# Reading a minibinder's interface with segregation and condensation protein B

We begin with a 70-residue minibinder made of three helices. Its first helix lies against a helical face of the target, its third reaches across to a set of strands, and a long target loop runs alongside both. The target is segregation and condensation protein B from Clostridia.

Here is the target: MSVLFPINLEGALEALLFVSPEPLSLKKIAQTLELSVEEAKEIVLRLQEKLEQDQRGIMLHFSGEEVWLTTRPDFSVYIERLFKPPAQHLTQATLETLAIIAYKQPVTKTEIELIRGVKADSSIATLLEKGLIEEAGRKDAPGRPIIYRTTAKFLEFFGLKSLDELPPLNLENEAVNDGNNNFEE

And here is the starting design: NLEELEADMIAKFLYVIAYPDSEEELEELIEEAKALFKEYGRSEEEFERYREDLEDFYYLVAAKRAARRR

Modelled complex:
Amino acid sequence: MSVLFPINLEGALEALLFVSPEPLSLKKIAQTLELSVEEAKEIVLRLQEKLEQDQRGIMLHFSGEEVWLTTRPDFSVYIERLFKPPAQHLTQATLETLAIIAYKQPVTKTEIELIRGVKADSSIATLLEKGLIEEAGRKDAPGRPIIYRTTAKFLEFFGLKSLDELPPLNLENEAVNDGNNNFEE
Amino acid sequence: NLEELEADMIAKFLYVIAYPDSEEELEELIEEAKALFKEYGRSEEEFERYREDLEDFYYLVAAKRAARRR
């Protein structure tokens, strides 16, 4: 149903983002609101600025061509208090071990230690106790070392639907000199 | 070496979703990563791609947690 005066397109965008389970592309937003991509981008930026100026608990994240609603970091403690048991503390060392398992699984303790350069016994024990990883059999290699993988509890703990939501690693393998990187510091 | 940088990158991805407490902490993690990329002689382009991935992951996980509870 069309109207004679401008529709509240910022409100319409906000509603679309609220109901969307996944990030929306600018192209999809433009198509849905019957706008050009340039017009859609303008509305996205205005809504983002408005949410920031009002210091709302909800913010708009815009990256590349994708847009989604999210919560502000400053309020995460309240969200965690509402939905999580009291604090579970993972040390940085334990988190590094968990991250390696998440990205490199199935993986052995020795393989983890080669990547980290330190012993992983304590970190692995902590992760097993918390149920974030599990033993996934033994590798067919000398010593038949235990293989580790993440669990369903890992996904729930981090709020992920699947391991595919972990960001890809995109480091280039270069043998040539990269010494002319200029970072302003 | 490259494996050490990769391990730190991976750990920061999980750190930001496990213990988010402010935009200031996210910015501190990003600055640590910048210093690390510089130390390992990596290009600014590689760092910016990683920075974008880290921020995107942080905010995506926050949105997923909110949506999951609705």

Every structure here is computed, and every effect comes from comparing predictions, with nothing measured. We make each new design from the best one so far, which we call the template.

## The loop after helix 1

Let's start with S22A. The binder's Ser22 only grazes the target's Pro73 and Asp74. Predicted affinity stays about the same, so we keep the template. Ala22 forms a hydrogen bond to target Ser76, but through its backbone, and the serine hydroxyl seems dispensable.

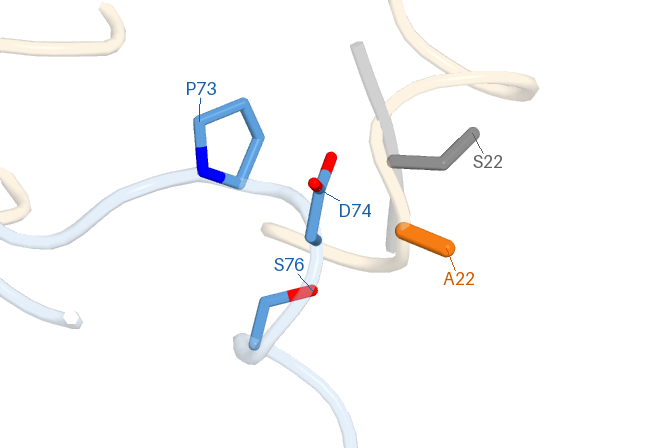
S22A beside target Pro73, Asp74 and Ser76, with the old side chain gray, the new one orange and target residues blue. Here and below, any dashes link polar atoms that lie close in one sampled model; a bond that most other predictions lack is treated as absent in the text.

Now try S22M, which puts a longer side chain at that same light contact. This design is predicted to bind about as well as the template, and serine stays. Methionine merely brushes target Pro73 and Ser76, suggesting that there is no pocket here to fill.

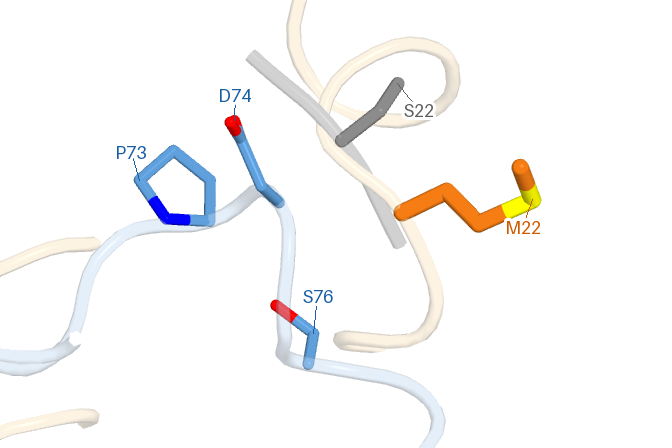
S22M with target Pro73, Asp74 and Ser76.

## Along helices 1 and 3

Consider I10R. In helix 1, the binder's Ile10 rests against target Ala99, Tyr103 and Leu169. Predicted affinity rises sharply, and this design becomes the template.

Arg10 keeps the contacts with target Tyr103 and Leu169, although it sits near the positive charge of target Lys104. Elsewhere, binder Tyr19, Asp21 and Tyr50 gain packing, while binder Glu6 loses its salt bridge to that lysine. Perhaps this site prefers a flexible side chain whose stem can pack while its polar tip reaches water. The local contacts alone don't explain so large a gain.

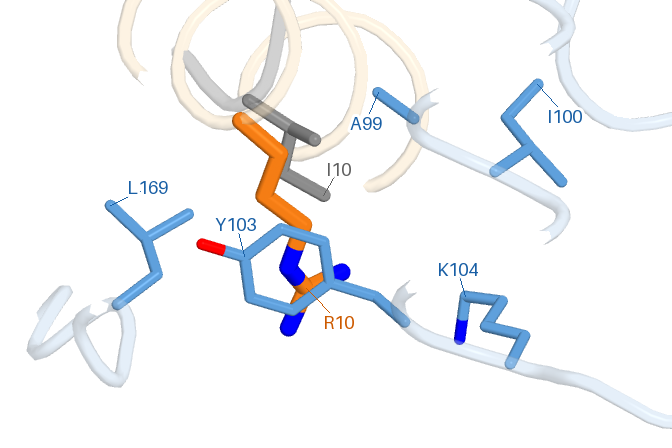
I10R among target Ala99, Ile100, Tyr103, Lys104 and Leu169.

R70W changes the binder's C-terminal residue, which lies against target Phe18. The design is a far poorer predicted binder, and we leave it behind. Tryptophan touches the same phenylalanine, while binder Asp21 loses target Val77 and binder Tyr15 picks up target Gln92. These small differences offer no clear reason for the drop.

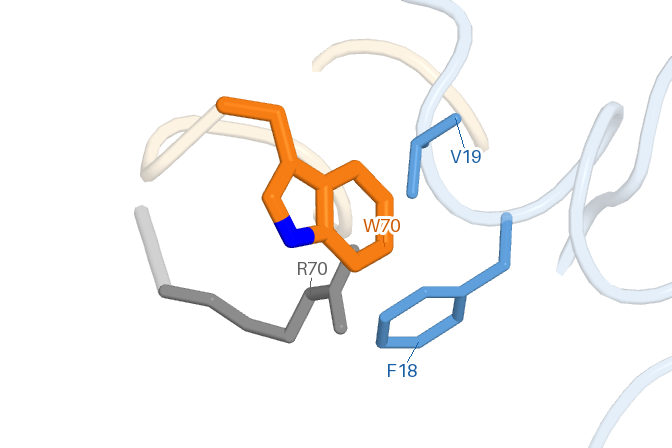
R70W near target Phe18 and Val19, with the old binder laid onto the new pose.

Next comes a pair, D8S/F57L. The binder's Asp8 sits close to another acid, target Glu96, and its Phe57, in helix 3, leans on target Leu160 and Pro167. Predicted affinity is higher, so both replacements enter the template.

Ser8 lightly touches target Gln92 and Glu96. Leu57 keeps both of the phenylalanine's partners and adds target Glu165, and binder Tyr15 gains a hydrogen bond to target His89. Relief of charge repulsion is plausible, and so is a better fit for leucine, but we cannot credit either replacement alone.

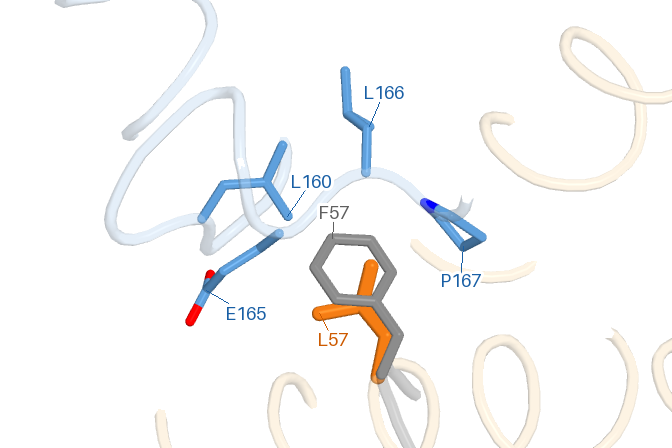
F57L against target Leu160, Glu165, Leu166 and Pro167.

R10Q/K38E is also a pair. In this template, binder Arg10 contacts target Tyr103 and Leu169, bonds to the latter's backbone and remains near target Lys104. Binder Lys38, in helix 2, touches target Phe183. By the model, the design is about equally likely to bind, and the template stands.

Gln10 holds on to target Tyr103 alone, and Glu38 has no lasting partner. Glutamine, like arginine, is flexible with a polar tip, so that character may matter more at position 10 than positive charge does. The two replacements could, however, be offsetting each other.

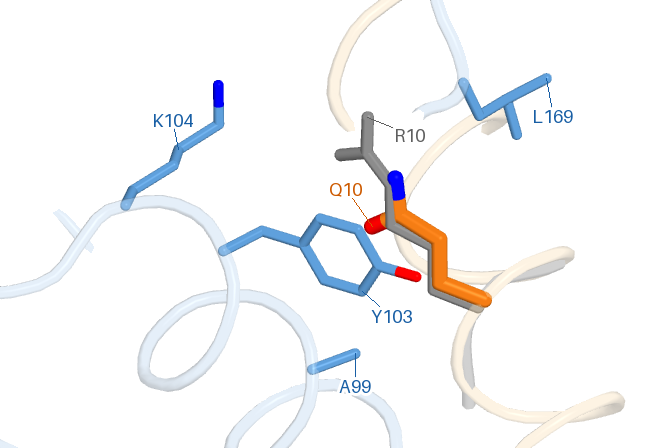
R10Q with target Ala99, Tyr103, Lys104 and Leu169.

Near the start of helix 1 we have E4R. The binder's Glu4 makes only glancing contact with target Ile115 and Arg116. This design is predicted to bind better, and we carry it forward.

Arg4 lies along target Arg116 and forms a hydrogen bond to its backbone. You might expect two arginines to repel, but their side chains can pack together, and a backbone carbonyl is a good acceptor for arginine. That probably helps, as may the new packing by binder Leu5, Phe13 and Leu14.

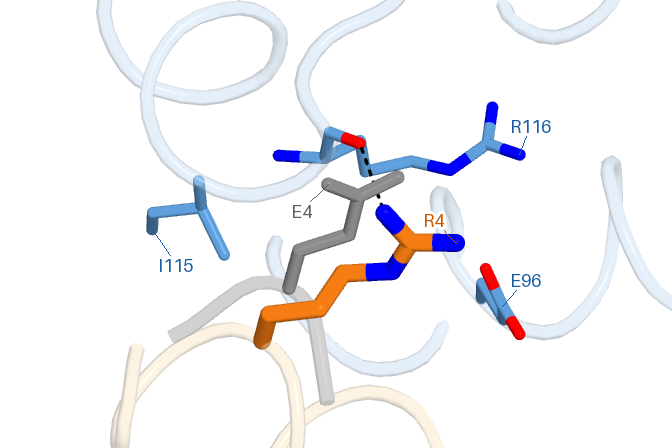
E4R near target Glu96, Ile115 and Arg116.

Two turns along, the binder's Ala11 faces target Leu95 and Glu96, and A11I gives it a larger hydrophobic side chain. Predicted affinity falls steeply, so alanine stays. The binder cannot be placed with confidence, which leaves us no new contacts to read. Most likely the helices approach too closely here to admit the extra bulk.

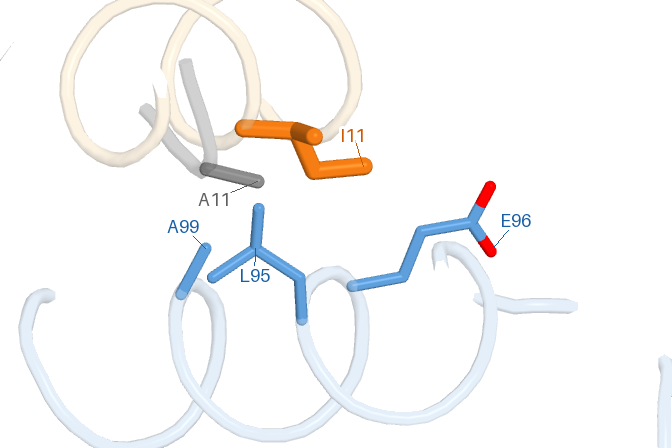
A11I facing target Leu95, Glu96 and Ala99.

## The loop before helix 3

R42T shortens a binder arginine that forms a hydrogen bond to the backbone of target Glu172. Here predicted affinity is lower, and we retain the arginine. Threonine only skims target Asn181 and Phe183. The binder shifts, gaining some hydrogen bonds elsewhere, but its Leu5, Phe13 and Ile17 each lose a contact with the target's long loop. Arginine's reach may help hold that loop alongside helix 1.

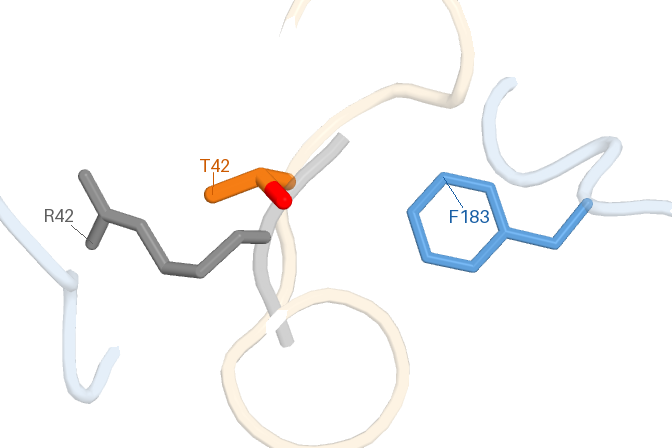
R42T near target Phe183, with the old binder laid onto the new pose.

## Facing the target's helices and strands

Back in helix 1, A7Y puts a ring where the binder's Ala7 touches target Ile100. Predicted affinity hardly moves, and the template is unchanged. Tyr7 spreads over target Ala99, Ile100, Tyr103, Lys104 and Ile115, while the binder shifts and its Glu23 leaves target Pro73. The rearrangement may cancel whatever the added packing offers.

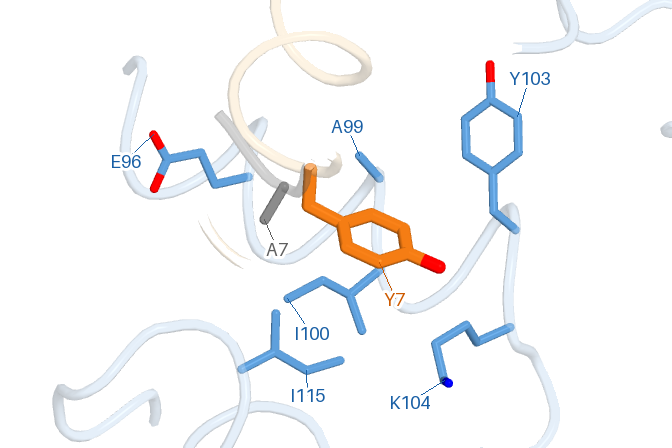
A7Y among target Glu96, Ala99, Ile100, Tyr103, Lys104 and Ile115.

Over at the strands, the binder's Asp56 forms hydrogen bonds with target His61 and Ser63. With D56M, the design is much less likely to bind, by the model, and we set it aside. Methionine loses both bonds and scarcely reaches target Ser63. The binder moves, and its Phe13, Ile17 and Glu46 lose packing along the long loop. The short, polar aspartate probably positions helix 3 in a way that a greasy side chain cannot.

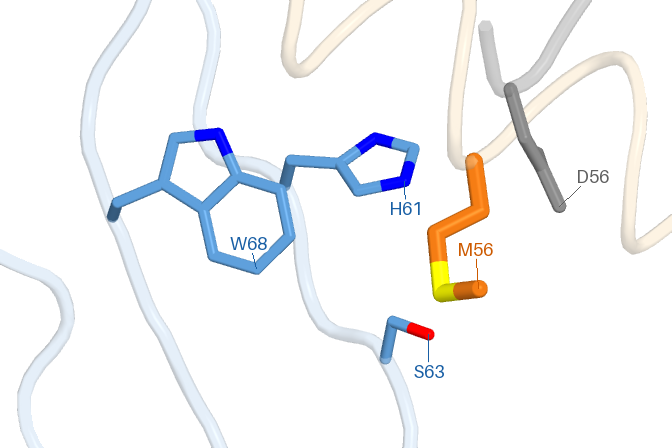
D56M beside target His61, Ser63 and Trp68.

A18Y takes us to the end of helix 1, where the binder's alanine sits on target Phe158. The design is predicted to bind worse and is not kept. Yet Tyr18 contacts target Pro86, Phe157 and Phe158, and bonds to the backbone of target Gln88. Meanwhile binder Tyr15 loses its hydrogen bond to target His89, so making room for the ring may cost more than it returns.

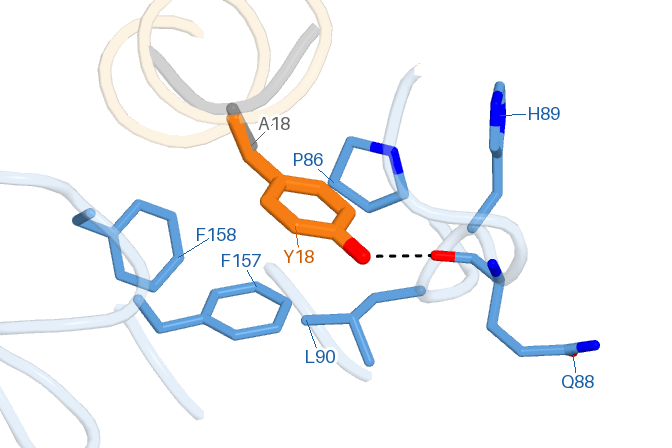
A18Y with target Pro86, Gln88, His89, Leu90, Phe157 and Phe158.

Next door, I17W replaces a binder isoleucine that touches target Phe158 and Pro167. Predicted affinity falls, and isoleucine remains. Tryptophan still meets target Phe158, but trades the proline for target Leu160. The smaller side chain may be better shaped to bridge the target's helix and its long loop.

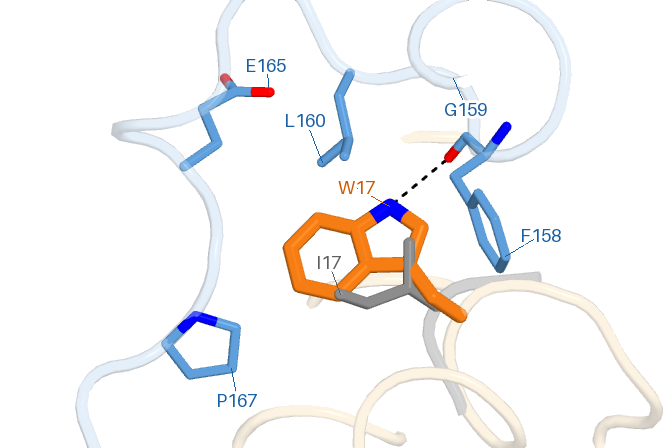
I17W near target Phe158, Gly159, Leu160, Glu165 and Pro167.

With A11R, we return to the binder alanine that rests on target Leu95 and Glu96, this time placing a positive charge near that acid. Predicted affinity is far lower, and the template holds. No reliable bound arrangement emerges, so we cannot tell whether a salt bridge forms. Since isoleucine and arginine fare alike despite their different chemistry, size is the likely problem.

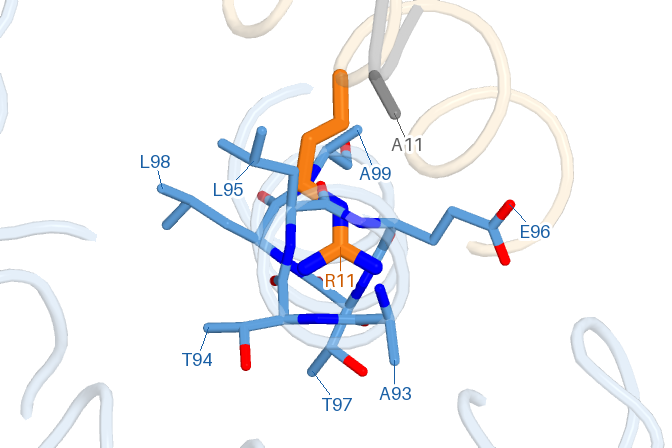
A11R laid onto the earlier design's pose, beside target residues Ala93 through Ala99.

In helix 3, Y58F removes the hydroxyl from a binder tyrosine that lies on target Pro73. We get a comparable predicted binder and keep the tyrosine. Phenylalanine meets the same proline, which suggests that the ring supplies this contact.

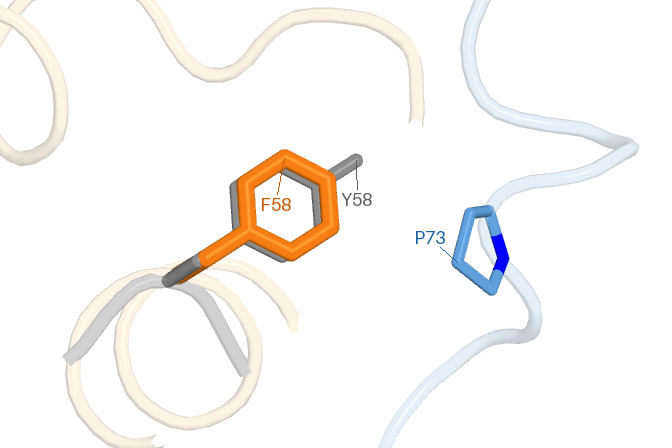
Y58F against target Pro73.

Its neighbor, binder Tyr59, contacts target Met59, His61, Thr70 and Pro73, and makes backbone hydrogen bonds to target Trp68 and Thr70. What does Y59R do? It leaves predicted affinity about level, and the template stays.

Arg59 finds no stable partner, and binder Asp56 loses its bond to target Ser63. The contacts don't explain why these losses cost so little. They do hint that the serine bond alone is not what makes binder Asp56 important.

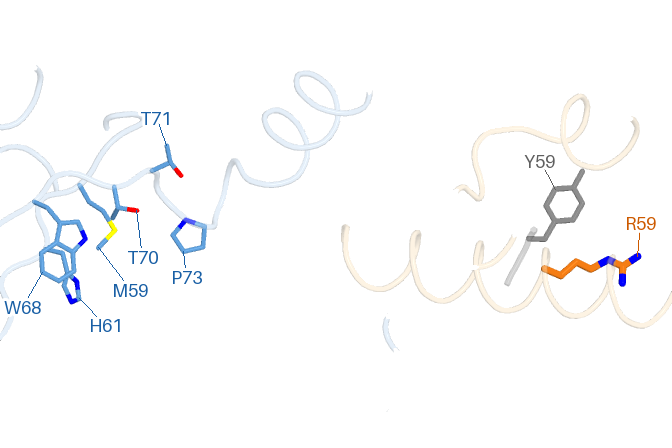
Y59R with target Met59, His61, Trp68, Thr70, Thr71 and Pro73.

## The whole interface

The best design of the series carries E4R/D8S/I10R/F57L. Its predicted affinity is far higher than that of the starting design, and its interface is modelled with confidence.

Here is its sequence: NLERLEASMRAKFLYVIAYPDSEEELEELIEEAKALFKEYGRSEEEFERYREDLEDLYYLVAAKRAARRR

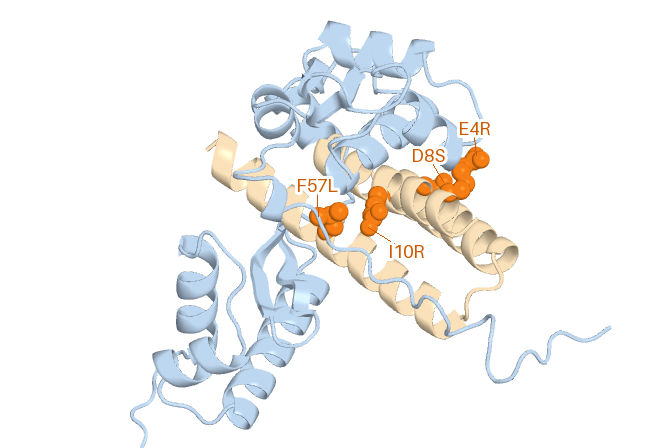
The whole final complex, with the target pale blue, the binder pale orange and side chains that differ from the start as orange spheres.

So what does this target want? Along the binder's helix 1, the predictions favor arginine at position 4, reaching the backbone of target Arg116, and a flexible, polar-tipped side chain at 10, where arginine has the clearest support. They favor small alanines at binder positions 11 and 18 and isoleucine at 17, around the hydrophobic patch where binder Leu14 meets target Leu98, Ala99 and Phe158. Binder Ser8 and Leu57 are favored as a pair.

Beyond that helix, the predictions favor two polar anchors on the binder: Arg42, bonded to the backbone of target Glu172, and Asp56, facing target His61 and Ser63. Binder positions 7, 22, 58 and 59 accept the replacements we have seen without a predicted gain.

By the model, the things to avoid in the binder are extra bulk at 11, 17 and 18, tryptophan in place of Arg70, and the loss of either polar anchor. A side chain that touches more of this target does not necessarily make a better predicted binder.